# Designing a minibinder for a Methanococcaceae zinc finger protein

This site on a zinc finger protein from Methanococcaceae mixes two kinds of chemistry. Arginines and glutamates, which are costly to pull out of water, lie among tyrosines and small hydrophobic side chains, and a binder has to accommodate both across loops, strands and a helix.

The target sequence, possibly one domain of the protein: MEPWTLRKKSRCYNCGQLVDHTIEIYPNQVFVRCSNCRITRSYVIKTVYIDRGDVIEEEKNRRHLYDNWLLEKEAECSNCKKHTFHDILITVAGVYIRCRSCRFTRYYRFYLIYREG

The starting minibinder, 92 residues long: DVREEIREMLERLKEAAKNREPSKELLKELKKFLKKVKRYVERKNPHGEDIYIDRDVAELEEALHYAPRIKDDEEFFKIIDFSIDLFEEILQ

The two are predicted to dock like this:
Amino acid sequence: MEPWTLRKKSRCYNCGQLVDHTIEIYPNQVFVRCSNCRITRSYVIKTVYIDRGDVIEEEKNRRHLYDNWLLEKEAECSNCKKHTFHDILITVAGVYIRCRSCRFTRYYRFYLIYREG
Amino acid sequence: DVREEIREMLERLKEAAKNREPSKELLKELKKFLKKVKRYVERKNPHGEDIYIDRDVAELEEALHYAPRIKDDEEFFKIIDFSIDLFEEILQ
Repeated sequence: MEPWTLRKKSRCYNCGQLVDHTIEIYPNQVFVRCSNCRITRSYVIKTVYIDRGDVIEEEKNRRHLYDNWLLEKEAECSNCKKHTFHDILITVAGVYIRCRSCRFTRYYRFYLIYREG
Repeated sequence: DVREEIREMLERLKEAAKNREPSKELLKELKKFLKKVKRYVERKNPHGEDIYIDRDVAELEEALHYAPRIKDDEEFFKIIDFSIDLFEEILQ
């Protein structure tokens, strides 16, 4: 299956440099790779639900040790089948992906890090 | 009792923040103690219904994993303040 691919310039959670990251989103996993230190952070699906309480907004307002990264992606929603925008929030601990049309939300929890090559 | 241990650690964290005294030993102790806190939270939240507490514990665990590389006092106190807020919420 083809992932959703995004790029984001943000402060790397591992090396601390403000650099580009490559983000690959699969149904069950998200990979975030730093272009500087080459460390990949992986997140694994933990739960799916319909967001009735503005979970991304609440997460942005909670305490954080690390910056969070807000992105968006137009793609087909697996729940409502519409081609629509999704809100994506990446944090050091997890990733939220919410369909703007039906609010179907996937939450991924940080799993491990590894280095490629 | 884990809750009493949390209160004891909370007092130590608050004292460090008030005195503005960085301590690598405190972070090492906090890292070891966080394993108990994680199990306590998991017992109280078996279905993951309080996703925010679980996420906060994960953020703190990540930060403490990298604690030996901390050379900035401001980063130390950010971890302490975060831990204080988290432990206060857990005790509510």

All structures here are predicted, and every verdict on binding comes from scoring their interfaces, with nothing measured. Each candidate makes one swap in the working design, meaning the best binder so far.

1. Leucine in place of Glu59, on binder helix 3, ranks lower than the starting design. The glutamate hydrogen-bonds to the backbone of target Leu65 and rests against target Val92. Leucine cannot make that hydrogen bond, which may be why the candidate has no reliably predicted position on the target.

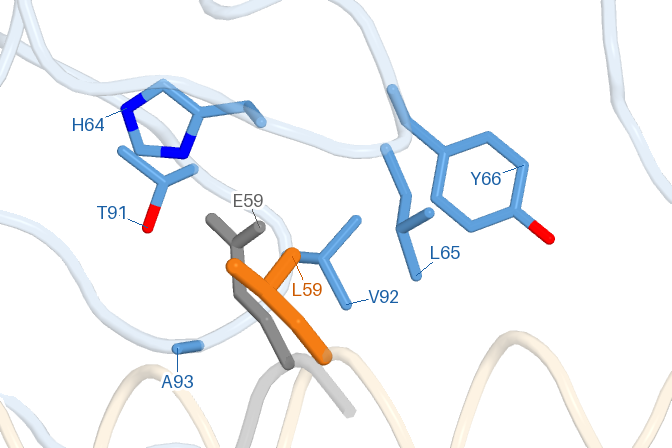
Leucine (orange) in place of binder Glu59 (gray), with target residues including Leu65, Tyr66 and Val92 in blue. Each close-up shows one of several predicted models, with close polar atoms joined by dashes; the discussion ignores those that don't recur across predictions.

2. Methionine in place of Phe82, on binder helix 4, gives a poorer predicted binder. The phenyl ring lies against Arg63, His64 and Leu65 in a target loop. Methionine's contacts are uncertain, but a flexible chain probably supports this stretch less well than a flat ring.

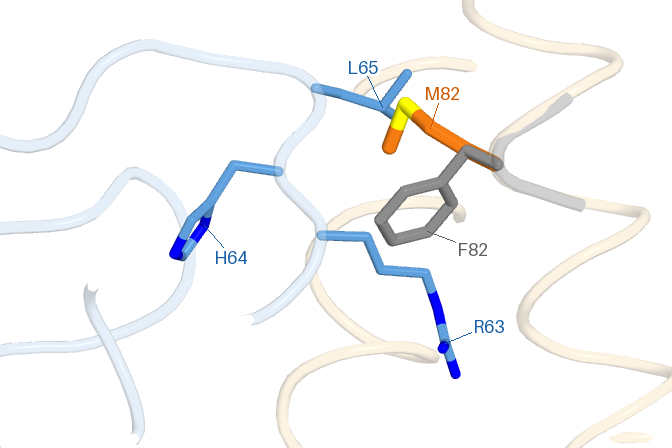
Methionine in place of binder Phe82, overlaid on the earlier pose beside target Arg63, His64 and Leu65.

3. With glutamate in place of Ile79, also on helix 4, the candidate is inferior by the score. Isoleucine only grazes target Leu65, and the variant cannot be placed with confidence, so the contacts explain little. A charge here might disturb the binder's own packing.

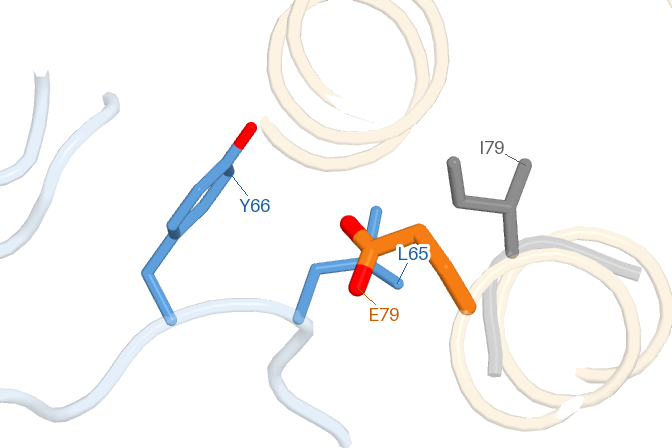
Glutamate in place of binder Ile79, overlaid on the earlier pose near target Leu65 and Tyr66.

4. Leucine in place of Glu89, on binder helix 4, ranks lower. Glutamate forms salt bridges with target Arg62 and Arg63, and no dependable complex emerges without it. A hydrocarbon side chain presumably leaves these neighboring positive charges less well compensated.

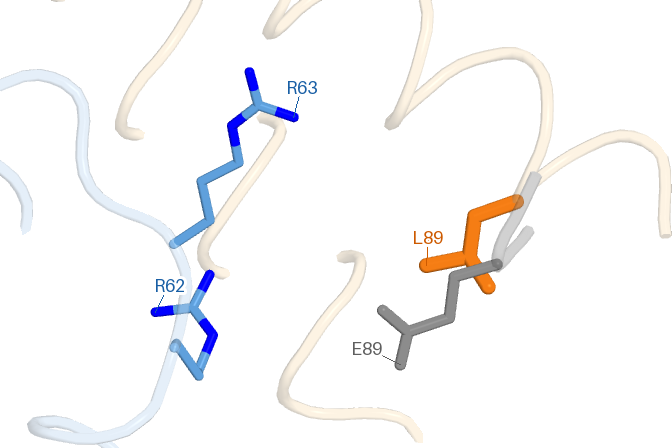
Leucine in place of binder Glu89, with target Arg62 and Arg63.

5. Leucine in place of Ile51, on binder helix 3, leaves the ranking about level. Packing shifts from target Tyr107 to target Tyr49, while binder Arg55 trades hydrogen bonds with the target's His64 and Arg63 backbone for one with target Tyr96. Either hydrophobic isomer seems to suit these tyrosine-bearing strands. The working design keeps isoleucine.

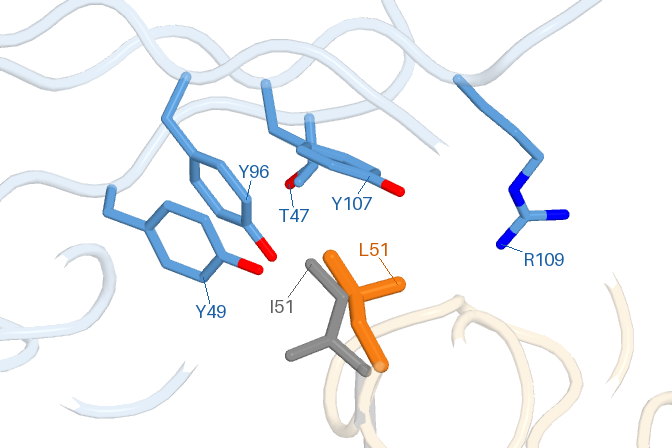
Leucine in place of binder Ile51, near target Tyr49, Tyr96 and Tyr107.

6. Putting leucine in place of Asp56, on helix 3, makes a poorer predicted binder. Aspartate pairs with target Arg62 and Arg63, the same arginines that binder Glu89 reaches from helix 4. The variant's placement is unresolved, and losing those salt bridges is the likely cost.

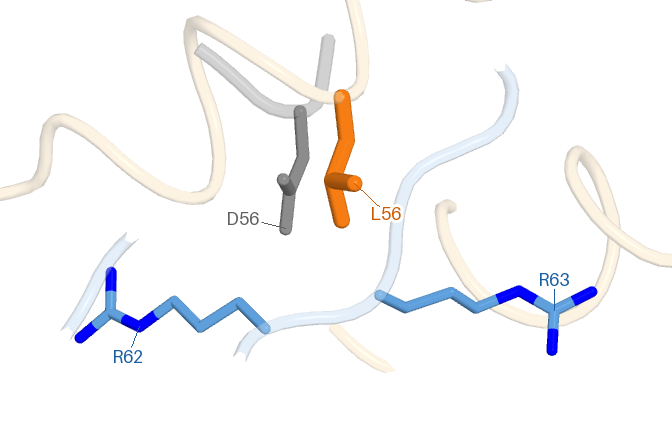
Leucine in place of binder Asp56, with target Arg62 and Arg63.

7. Leucine in place of binder Phe82 is inferior by the score. The ring's packing along target Arg63, His64 and Leu65 gives way to an uncertain arrangement. Taken with the methionine result, this suggests that hydrophobicity alone is insufficient here.

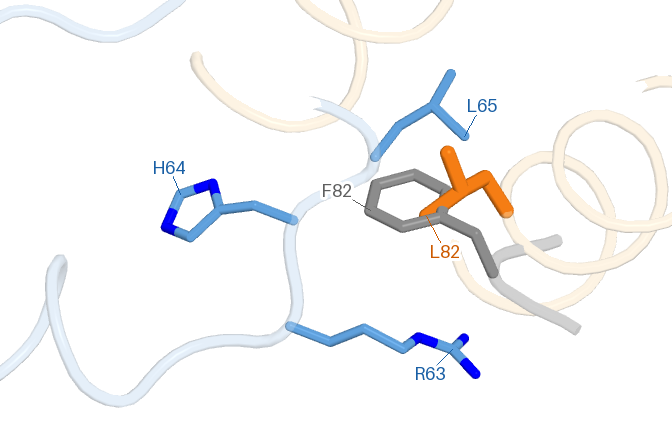
Leucine in place of binder Phe82, beside target Arg63, His64 and Leu65.

8. The candidate with glutamine in place of Ala63, on binder helix 3, ranks lower. Alanine's methyl group sits against target Tyr66. A longer, polar side chain may not fit there, though the model is too uncertain to show a clash.

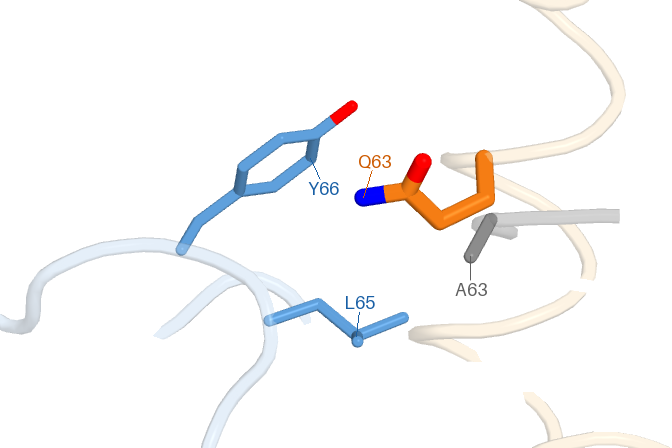
Glutamine in place of binder Ala63, with target Leu65 and Tyr66.

9. Asparagine in place of Glu89 yields a poorer predicted binder. It is polar, but shorter than glutamate and unable to form salt bridges with target Arg62 and Arg63. No clear binding mode appears, and polarity alone seems a weak substitute for charge and reach.

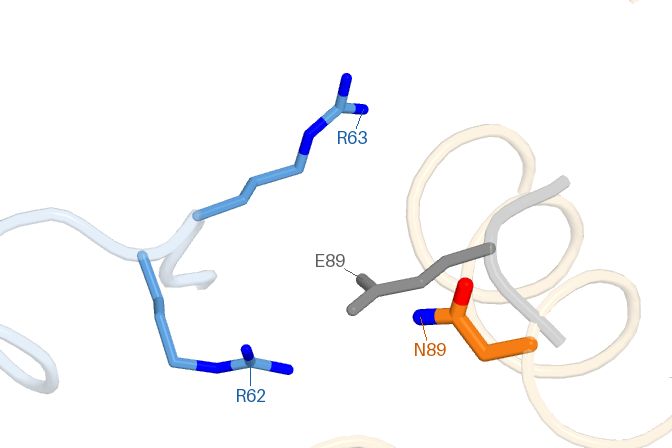
Asparagine in place of binder Glu89, near target Arg62 and Arg63.

10. Asparagine in place of binder Asp56 ranks lower. This swap nearly preserves shape while removing the charge that pairs with target Arg62 and Arg63. The new contacts cannot be trusted, but the result points to charge more directly than leucine does at this position.

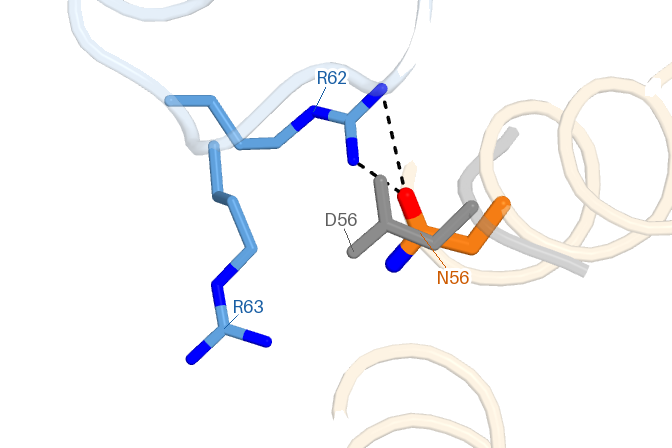
Asparagine in place of binder Asp56, near target Arg62 and Arg63.

11. With leucine in place of Ala63, the binder is inferior by the score. Leucine could in principle pack against target Tyr66 as alanine does, yet no convincing complex is predicted. Since polar and nonpolar replacements both lose ground, limited room is a plausible cause.

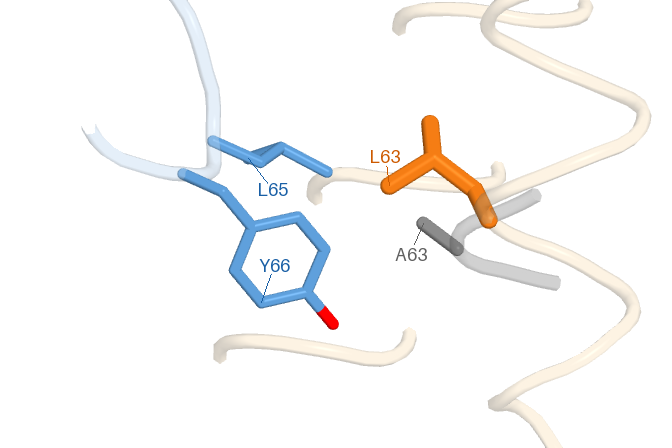
Leucine in place of binder Ala63, beside target Leu65 and Tyr66.

12. Phenylalanine in place of Arg69, on helix 3, is a poorer predicted binder than the working design. Arginine makes only glancing contact with target Asn14, and the ring's position is undetermined. The contacts do not account for this result.

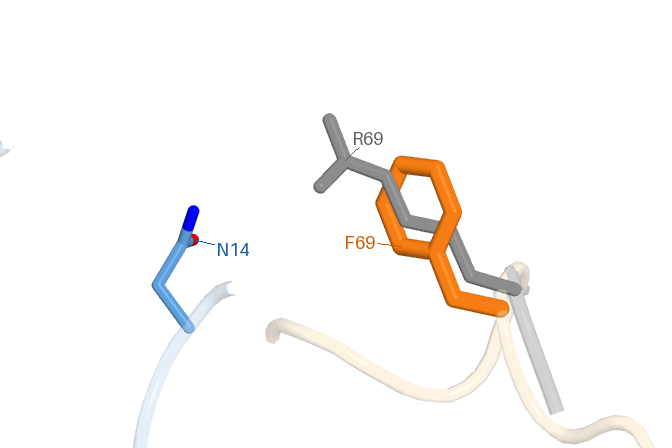
Phenylalanine in place of binder Arg69, overlaid on the earlier pose near target Asn14.

13. Proline in place of binder Glu89 ranks lower. Like leucine and asparagine, it removes the carboxylate that meets target Arg62 and Arg63 and leaves the docking in doubt. Proline can also distort a helix, but lost charge is the explanation that all three swaps share.

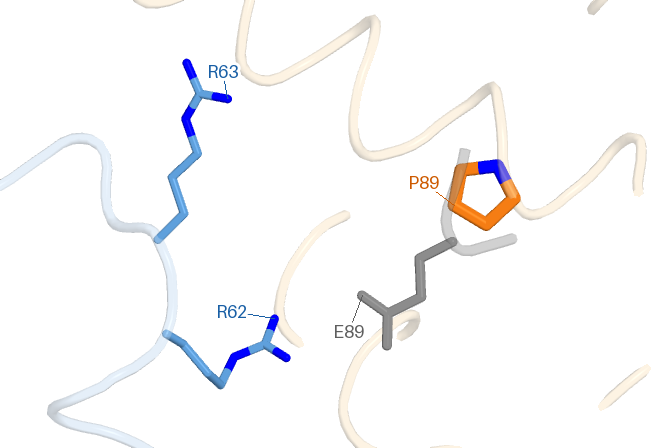
Proline in place of binder Glu89, with target Arg62 and Arg63.

14. Serine in place of Arg55, on binder helix 3, ranks higher and enters the working design. On the target, the arginine forms a salt bridge with Glu59, hydrogen-bonds to His64 and the Arg63 backbone, and packs against Glu59, His64 and Ala93. Serine merely brushes the target's Glu59, Ala93 and Tyr107, so direct contacts do not explain the gain. Removing a bulky cation near the target's arginines may relieve crowding or repulsion.

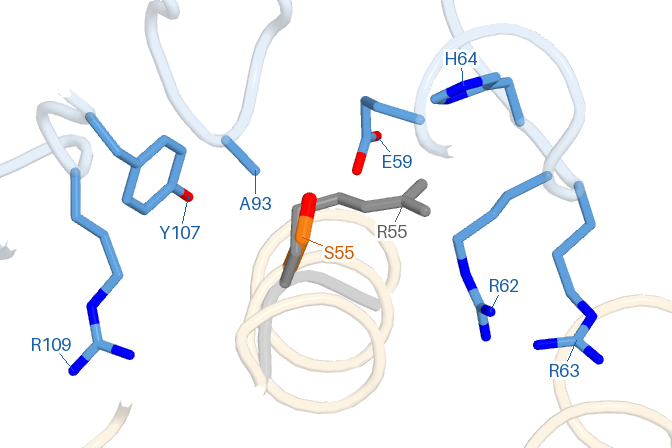
Serine in place of binder Arg55, among target Glu59, Arg62, Arg63, His64, Ala93 and Tyr107.

15. Tyrosine in place of Phe82 makes a better predicted binder and is carried forward with Ser55. The ring still lies along target Arg63, His64 and Leu65. Nearby, binder Asp85 gains a salt bridge to target Arg63, and binder Leu86 now packs against that arginine. Keeping the aromatic face while adding a hydroxyl may seat helix 4 more snugly on the loop.

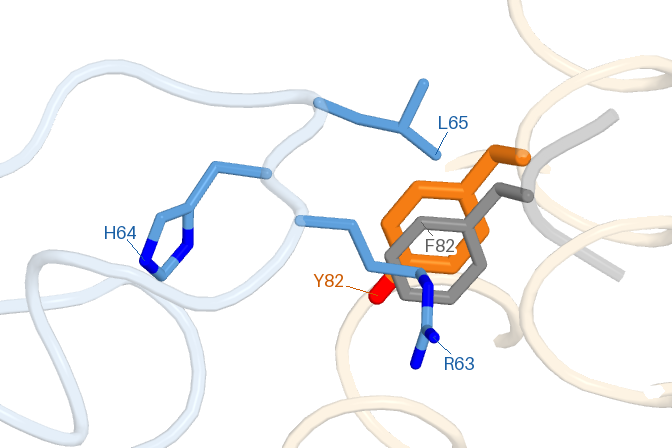
Tyrosine in place of binder Phe82, with target Arg63, His64 and Leu65.

16. Glutamate in place of binder Ile51 ranks far lower and is dropped. In the current working design, isoleucine packs against target Tyr49 and Tyr96. Glutamate instead forms a salt bridge with target Arg52, and binder Tyr66 loses its hydrogen bond to target Asn14. The new ion pair apparently cannot repay the lost hydrophobic packing.

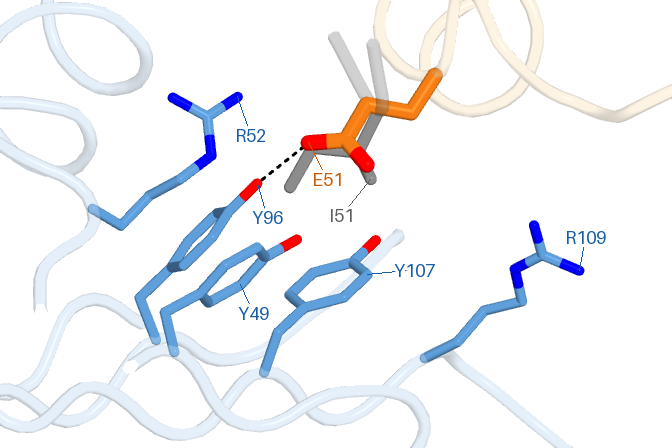
Glutamate in place of binder Ile51, near target Tyr49, Arg52, Tyr96 and Tyr107.

17. Tyrosine in place of binder Glu59 is far inferior by the score, so glutamate stays. In the working design it hydrogen-bonds to target His64 and the backbone of target Leu65 and Tyr66, packing against these residues and target Val92. The variant has no trustworthy placement. As with leucine, the likely problem is losing a carboxylate that fits the loop's hydrogen-bond donors, perhaps compounded by the ring's bulk.

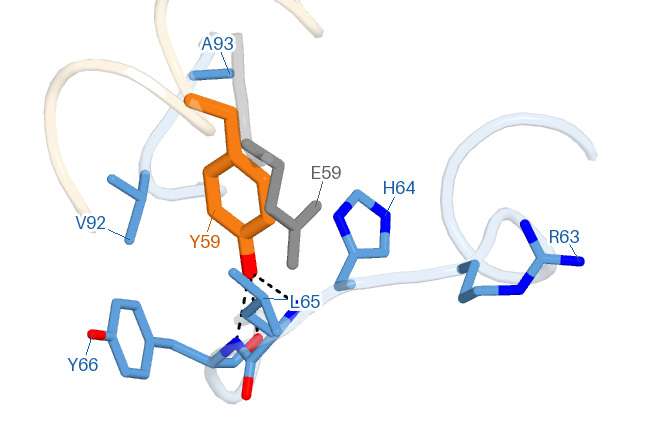
Tyrosine in place of binder Glu59, with target His64, Leu65, Tyr66 and Val92.

18. Asparagine in place of Tyr66, on binder helix 3, is superior by the score and is kept. The binder's tyrosine hydrogen-bonds to target Asn14, whereas asparagine bonds to the target's own Tyr66. The smaller amide may help by reinforcing a patch already held by binder Glu59, Glu62 and Ala63.

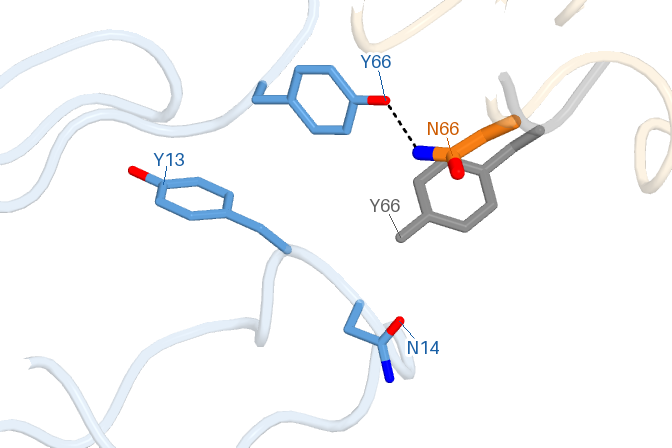
Asparagine in place of binder Tyr66, near target Tyr13, Asn14 and Tyr66.

The best design overall carries serine in place of Arg55, tyrosine in place of Phe82 and asparagine in place of Tyr66. It ranks far higher than the start, and its interface is predicted with confidence.

Its sequence: DVREEIREMLERLKEAAKNREPSKELLKELKKFLKKVKRYVERKNPHGEDIYIDSDVAELEEALHNAPRIKDDEEFFKIIDYSIDLFEEILQ

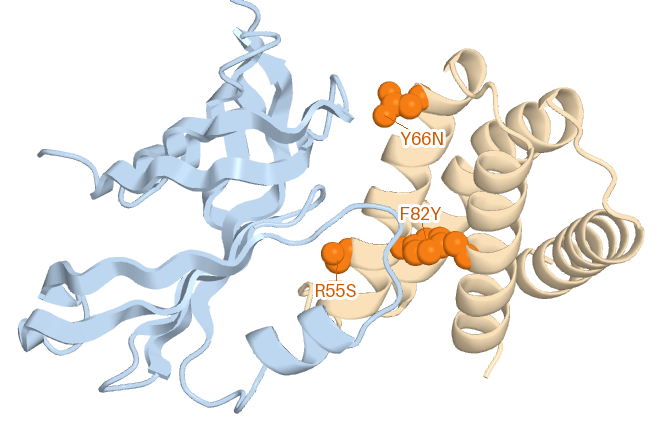
The whole final complex, with the target pale blue, the binder pale orange and the side chains that differ from the start as orange spheres.

## What this target wants from a binder

The predictions favor a binder whose helices 3 and 4 hold the target loop from Arg62 to Tyr66 with acidic side chains. Binder Asp56 and Glu89 pair with the loop's arginines, while binder Glu59 hydrogen-bonds to its histidine and backbone. Binder Glu62 and Asp85 add salt bridges to target Arg41 and Arg63 respectively, and binder Tyr52 lies against the target helix, though no swap tests these three.

Around those charges, the favored binder has an aromatic ring at 82, preferably tyrosine, a branched hydrophobic residue at 51, and compact side chains along helix 3: serine at 55, alanine at 63 and asparagine at 66. The predictions disfavor neutral replacements at binder positions 56, 59 and 89, aliphatic chains at 82, added bulk at 63, glutamate at 51 or 79, and phenylalanine at 69. Negative charge is favored where it meets the loop's arginines and hydrogen-bond donors, and nonpolar packing where the binder meets the tyrosines of the target's strands.